# Reading the interface of a minibinder for an HI0074 family protein

The starting design is an 84-residue minibinder that rests its second and third helices against a helical face of its target, a bacterial nucleotidyltransferase substrate binding protein of the HI0074 family.

Target sequence: MEGSYFYYNAEHHCNANGGAIPKSSLLKMNPNKDIHWIQRFQNFDRAFLLLRSALEERGLEQMSDLEKEGLIQRFEYSYELAWKTMKDYLEEHGTNINPATPRNVIKEAFSAKIITDGQVWVDMLLHRNLLSHTYDFSKFQEVLDAVVSRYLSAQEQLHEWFLTRQMEP

Starting binder: SLEEKLEKALKKVLEKYTKFNAAEIDNIVDEFADLYADVKEEGLDEEEAEKAVKKGAGFLGMLFGLTPKVLDKLIDIVIKYVLQ

Predicted structure:
């Protein structure tokens, strides 16, 4: 696939230090280094917007089983990128997470006030793990209902939190 | 390590067949290496491991706008290393 938007951004001009940075990201190259959590956040941002846009276009009752499977996949990936972004951010800012499991990362992110509802993130973790061990459509519906009622809003809060941090030098 | 060899192989494909700059290539390699590590840790048999890799790589291909030709090459590499 020739993902035109993403592919064209990859070819944008470099800043004075030789890296090609997409103009639409507003993120300028830090003169010291590529900032790893910001790179991961850009991936999370894209995944979150894909999940949100799917839910904005129609309600779950209007989706076929195939569309619901696609939505589950988008939730799986937005969640994975979200917790890994939190991990990268915390580690870059001096938090030693050992072991760096999703549960420990969520715990530290809540303690650091990066996320406001620790339980909803633990529930996401549990549902993500459930999806790895089952292909039961009744479980897909349970997860999708939670995405609509609780998880999308939690990811949106996290997304906004990182957006404001991305603008800080 | 196997992960380091995987990363070098992925990087060579992206350098040869795409116009991504070095920072963009590193970003893509990191996500595919994470996919490798995640699937390897699950301890799946060959058929299930291939399915898991194709599922995750399909999403990453959409996310990064990879062409089918490039994506297929990256998938082949990840599957090869997961099954070692």
């Amino acid at each position: 696939m020739e993902g035109s938007y993403f592919y064209y951004n990859a070819e944008h001009h470099c800043n004075a230090n030789g890296g090609a940075i997409p103009k639409s990201s507003l993120l300028k190259m830090n003169p010291n280094k590529d900032i790893h959590w910001i790179q991961r956040f850009q991936n999370f941002d894209r995944a979150f917007l894909l999940l949100r846009s799917a839910l904005e276009e129609r309600g779950l009752e209007q989706m076929s089983d195939l569309e619901k499977e696609g939505l589950i996949q988008r939730f799986e990936y937005s969640y994975e990128l979200a917790w890994k972004t939190m991990k990268d951010y915390l580690e870059e800012h001096g938090t030693n997470i050992n072991p760096a499991t999703p549960r420990n990362v969520i715990k530290e992110a809540f303690s650091a006030k990066i996320i406001t509802d620790g339980q909803v993130w633990v529930d996401m973790l549990l549902h993500r793990n459930l999806l790895s061990h089952t292909y039961d459509f009744s479980k897909f519906q349970e997860v999708l209902d939670a995405v609509v009622s609780r998880y999308l809003s939690a990811q949106e809060q996290l997304h906004e939190w990182f957006l404001t941090r991305q603008m800080e030098p | 390590s196997l992960e380091e060899k995987l990363e070098k192989a992925l990087k060579k494909v992206l350098e040869k067949y795409t116009k991504f700059n070095a920072a963009e290539i590193d970003n893509i390699v990191d996500e595919f290496a994470d996919l490798y590590a995640d699937v390897k840790e699950e301890g799946l048999d060959e058929e299930e491991a291939e399915k898991a890799v194709k599922k995750g790589a399909g999403f990453l291909g959409m996310l990064f706008g990879l062409t089918p030709k490039v994506l297929d090459k990256l998938i082949d590499i990840v599957i090869k290393y997961v099954l070692q």

Every structure and outcome here comes from computation, not from measured affinities.

Binder helix 2 makes polar contacts. Its N27 and E31 hydrogen-bond to target N43, and D30 to target Q39. Binder E31 and D34 form salt bridges with target R40, and D38 with target K84. On helix 3, K55 pairs with target E76, while F59, L63 and F64 cover target N43, R46, A47 and Y77.

Each mutant is made from the running best, initially this design, and compared with it. All swaps are in the binder.

## K19V/N21G/L63W

Loop residues K19 and N21 have no lasting target contact, while L63 on helix 3 leans on target R46 and A47. Would this mutant outcompete the running best?

Result: No, it is predicted to lose heavily. No reliable bound arrangement emerges. Tryptophan may be too bulky for the leucine's place, though the loop swaps could also be responsible.

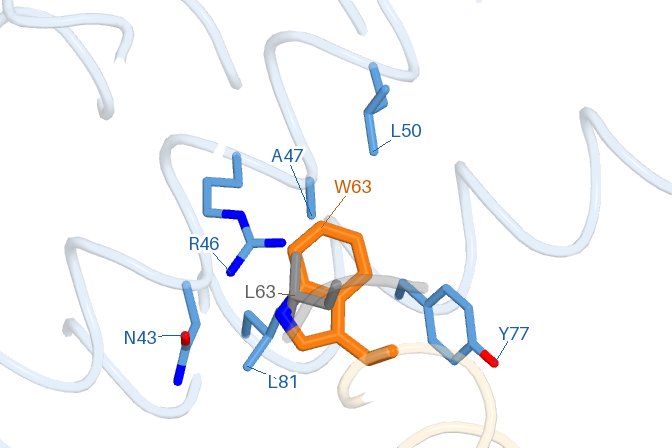
L63W is shown with the old side chain gray, the new one orange and target residues, including R46, A47 and Y77, blue. These views use one predicted model apiece and draw its polar contacts as dashes; the text counts only contacts that most of the models share.

## F20R/E24F/D34E

F20 in a loop and E24 on helix 2 do not engage the target, whereas D34 pairs with target R40. Frankly, is this good or bad news for binding?

Result: Bad news, as predicted binding suffers. The binder's placement becomes uncertain. Glutamate keeps the charge but may be too long for the pairing; its effect cannot be separated from the other swaps.

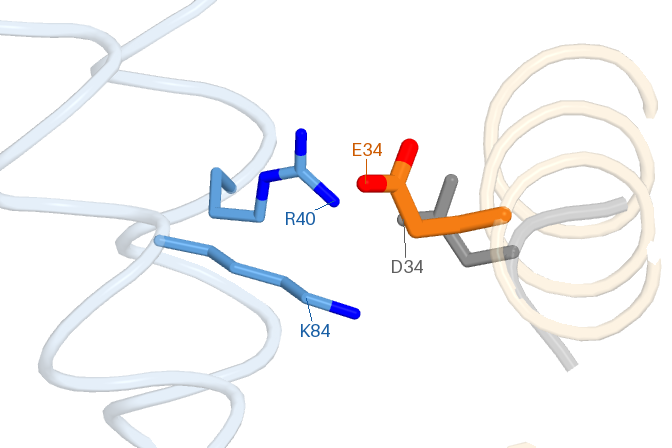
D34E is shown with target R40 and K84.

## P68D

P68 sits on helix 4 without a regular target partner. Which bin fits an aspartate here: stronger binder, weaker binder or no change?

Result: Essentially no predicted change. The binder shifts, but D68 finds no partner either, which probably explains the tie. The swap is not kept.

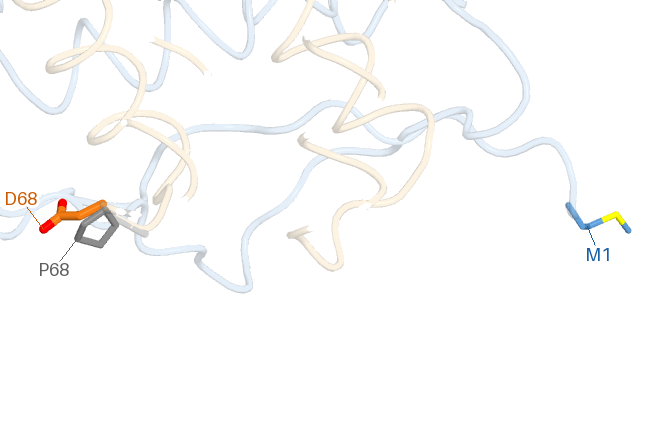
P68D is shown with target M1.

## F59Q

F59 on helix 3 lays its ring against target A47 and Y77. What happens to affinity when glutamine replaces it?

Result: Predicted affinity rises sharply, and this mutant becomes the running best. Q59 still rests on target Y77 and adds hydrogen bonds to target Q73 and E76. The binder shifts, losing the hydrogen bond from its G56 backbone to Y77. The amide likely suits this site because it satisfies polar neighbours as a phenyl ring cannot.

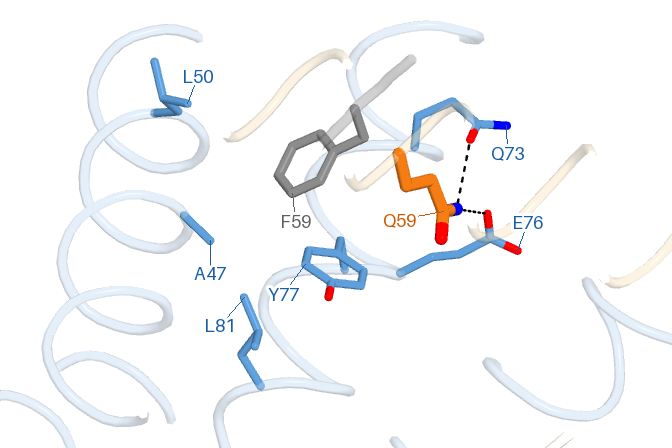
F59Q is shown with target residues including A47, Q73, E76 and Y77.

## F32L/V78L/K80E

Binder F32 on helix 2 and V78 and K80 on helix 4 all lack steady target contacts. What is your verdict: a help, a hindrance or neither?

Result: Neither, really, in the prediction. Although the binder moves, the new side chains also stay off the interface. These swaps are not carried forward.

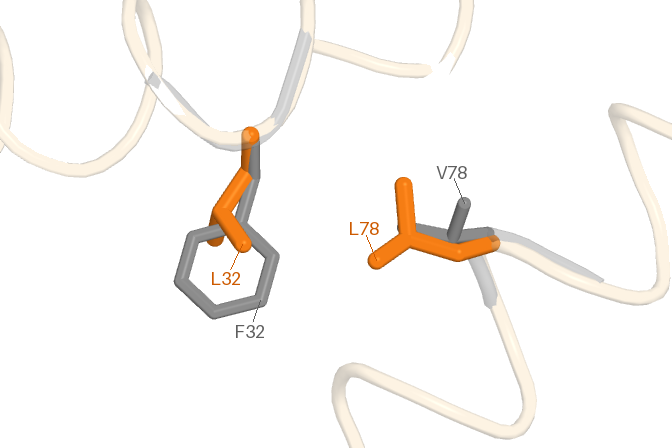
F32L and V78L are shown with the old binder laid onto the new pose and no target residue near enough to draw.

## E31L

In the running best, E31 on helix 2 forms a salt bridge with target R40, hydrogen-bonds to target N43 and Y77, and presses against N43. Would a leucine version outcompete it?

Result: No, it is expected to lose by a wide margin. L31 keeps only the packing against N43. The binder shifts, and its N27 and F64 stop packing against target Q39 and N43, respectively. This lone swap suggests that the site needs the carboxylate's charge and hydrogen bonds.

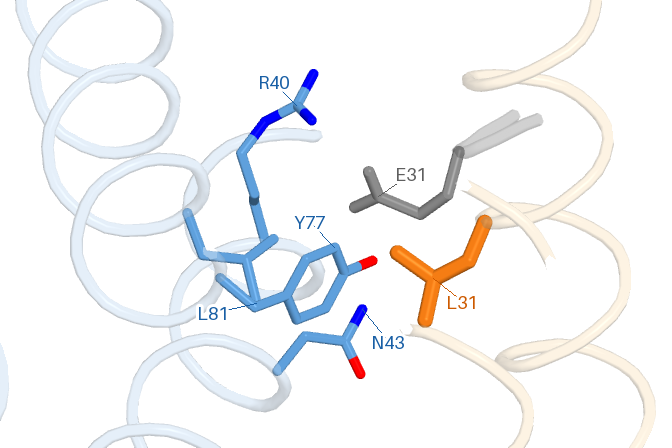
E31L is shown with target R40, N43, Y77 and L81.

## D34M/K51E/Q59V

D34 pairs with target R40, and K51 on helix 3 has no steady partner. Q59 hydrogen-bonds to target Q73 and E76 and rests on Y77. Is this mutant good or bad news?

Result: Very bad news for predicted binding. It finds no convincing placement. Neither methionine nor valine can reproduce the old polar bonds, a plausible cause, although no swap is isolated.

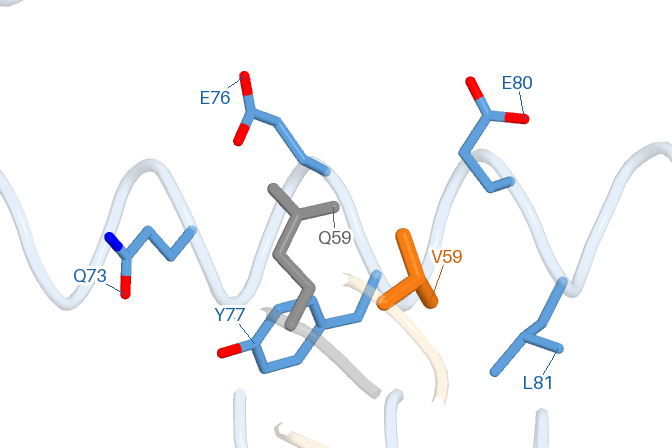
Q59V is shown with target residues including Q73, E76 and Y77.

## G65Q

G65 lies in the loop after helix 3, with no lasting target contact. Does glutamine make a stronger binder, a weaker binder or no change?

Result: No real change is predicted. The binder shifts, but Q65 gains no steady contact, so the side chain seems merely tolerated. The running best stays as it is.

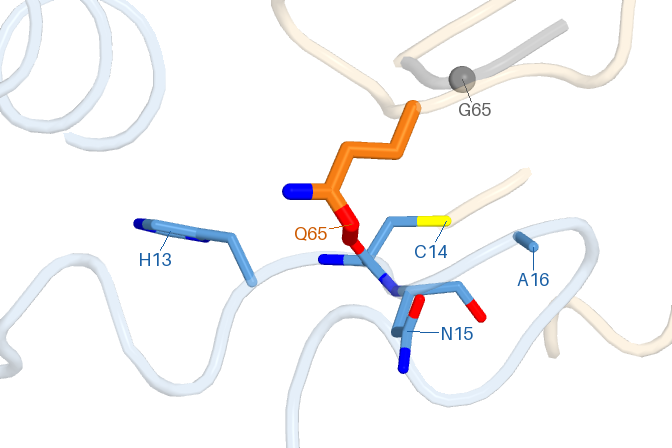
G65Q is shown with target H13, C14, N15 and A16.

## N27Q/E31G/L63N

On helix 2, N27 touches target Q39 and N43, and E31 bonds to target R40, N43 and Y77. Binder L63 lies against target R46, A47 and Y77. What happens to affinity when all three change?

Result: Predicted affinity falls steeply, with no trustworthy bound structure. Losing the E31 carboxylate may suffice, given E31L, but a longer side chain at 27 and a polar one at 63 could contribute.

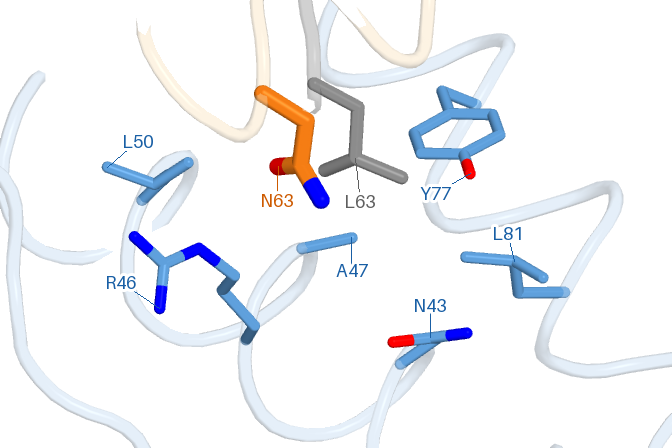
L63N is shown with target residues including R46, A47 and Y77.

## E31K/D38N/L63F

E31 and D38 on helix 2 pair with target R40 and K84, respectively, while L63 covers target R46, A47 and Y77. Are these swaps a help, a hindrance or neither?

Result: A large predicted hindrance. The binder's position is unresolved. Lysine would probably repel R40, asparagine lacks the charge to pair with K84, and phenylalanine may crowd its site, but their shares are unknown.

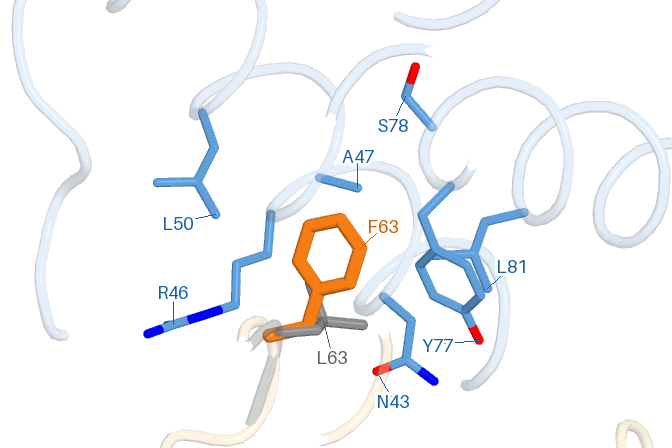
L63F is laid onto the earlier design's pose, with target residues including R46, A47 and Y77.

## D38S

D38 on helix 2 forms a salt bridge with target K84 but also sits near the like-charged target E80. Would a serine version outcompete the running best?

Result: No, it is predicted to lose. The binder shifts, and S38 only grazes K84. The salt bridge is apparently worth more than any relief from repulsion by E80.

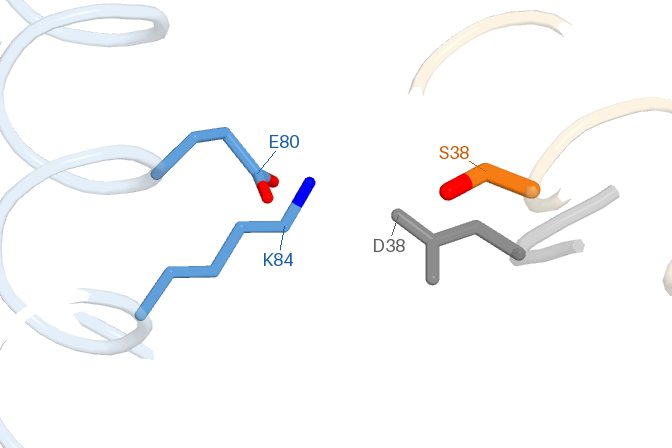
D38S is shown with target E80 and K84.

## L60G

In the running best, L60 on helix 3 nestles against target Y77. Is glycine here good or bad news?

Result: Bad news, as predicted binding suffers badly. No dependable complex emerges. Glycine removes the nonpolar side chain and tends to loosen helices, so both the contact and its support may be lost.

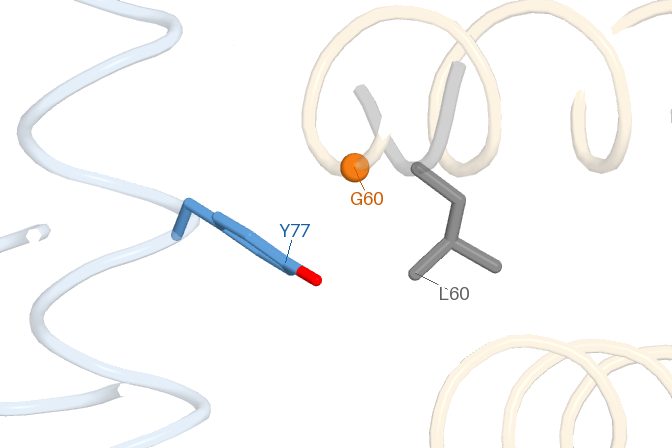
L60G is shown with target Y77.

## M62E/G65Q/D72Q

M62 on helix 3 just brushes target Q73. Loop residue G65 and helix 4 residue D72 have no steady partners. Which bin is it: stronger binder, weaker binder or no change?

Result: A stronger binder is predicted, and all three swaps join the running best. The binder shifts, and E62 forms a salt bridge with target R74 while hydrogen-bonding to and lying against target Y77. Q65 skims target N17, and Q72 makes no lasting contact. These contacts and the earlier G65Q tie point toward M62E, but it is not tested alone, so the gain belongs to the set.

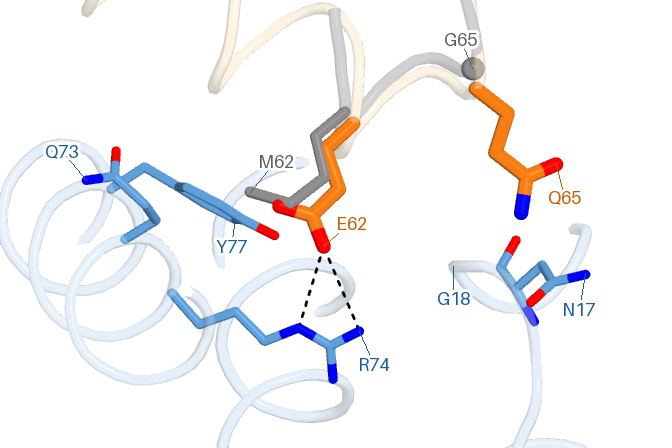
M62E and G65Q are shown with target N17, G18, Q73, R74 and Y77.

## N21M/D30E/F64N

Loop residue N21 has no regular partner, D30 on helix 2 hydrogen-bonds to target Q39, and F64 on helix 3 rests on target N43. What happens to affinity with these swaps?

Result: Computed affinity drops sharply, and the binder has no clear placement. Removing the ring at 64 or lengthening the acid at 30 could each disturb the interface, and N21M cannot be excluded.

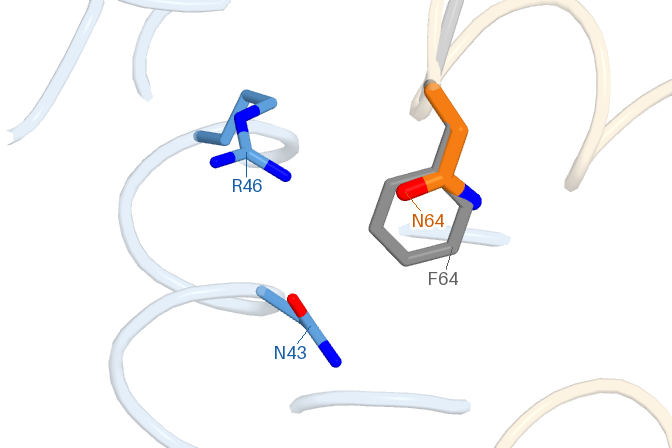
F64N is laid onto the earlier design's pose, with target N43 and R46.

## F64A

Here only F64 changes, trading the ring that meets target N43 for a methyl group. Your verdict: a help, a hindrance or neither?

Result: A major hindrance to predicted binding. No reliable pose is found. The large ring probably fills space against N43 and may brace the binder itself, which would also fit the loss with the mutant containing F64N.

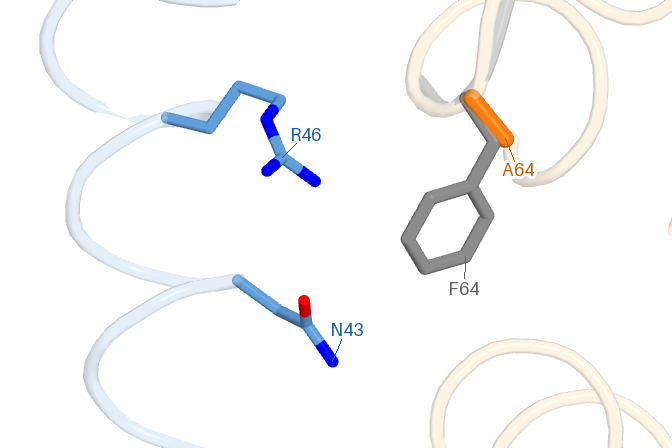
F64A is laid onto the earlier design's pose, with target N43 and R46.

## E31Y

E31 on helix 2 now pairs with target R40, and both hydrogen-bonds to and presses against target N43. Would a tyrosine version outcompete the running best?

Result: No, it is predicted to fall far behind, without a settled placement. Tyrosine can hydrogen-bond, but it is bulky and uncharged. As with leucine, glycine and lysine here, the missing negative charge is a likely cause.

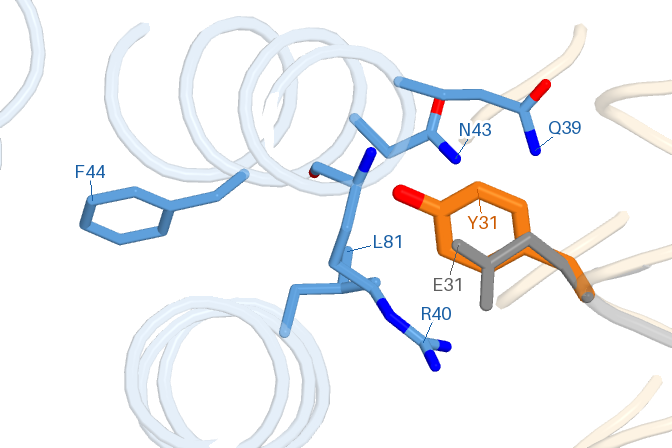
E31Y is laid onto the earlier design's pose, with target residues including Q39, R40 and N43.

## The overall best and what the target wants

The best design carries F59Q/M62E/G65Q/D72Q. Its interface is modelled with confidence, and it is predicted to bind far better than the start.

Final binder: SLEEKLEKALKKVLEKYTKFNAAEIDNIVDEFADLYADVKEEGLDEEEAEKAVKKGAGQLGELFQLTPKVLQKLIDIVIKYVLQ

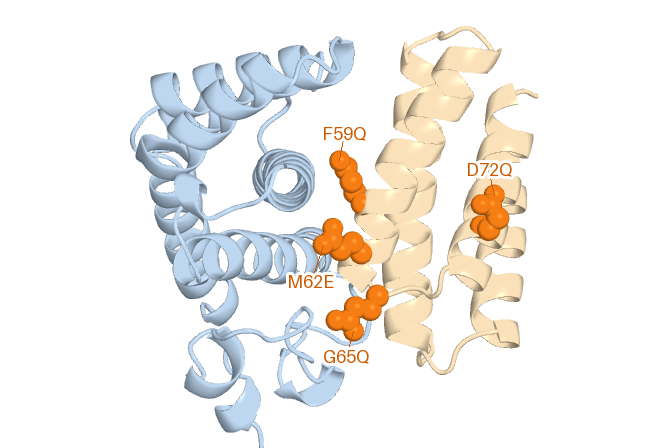
The final complex is shown with the target pale blue, the binder pale orange and the side chains that differ from the start as orange spheres.

On binder helix 2, the predictions favor acids facing the target's basic residues: E31 and D34 toward R40, and D38 toward K84. Single swaps support positions 31 and 38. Binder N27, D30 and D34 change only in combinations, so their individual importance is less certain.

On helix 3, they favor a mix of polar and nonpolar side chains. Glutamine at 59 reaches target Q73 and E76, and glutamate at 62, part of a winning set, reaches target R74. Beside them, binder L60 and L63 cover target Y77, and F64 covers target N43, though L63 is never tested alone.

The predictions argue against removing the charge at 31 or 38, or shrinking the side chains at 60 or 64. Swaps confined to positions without target contacts bring no predicted gain.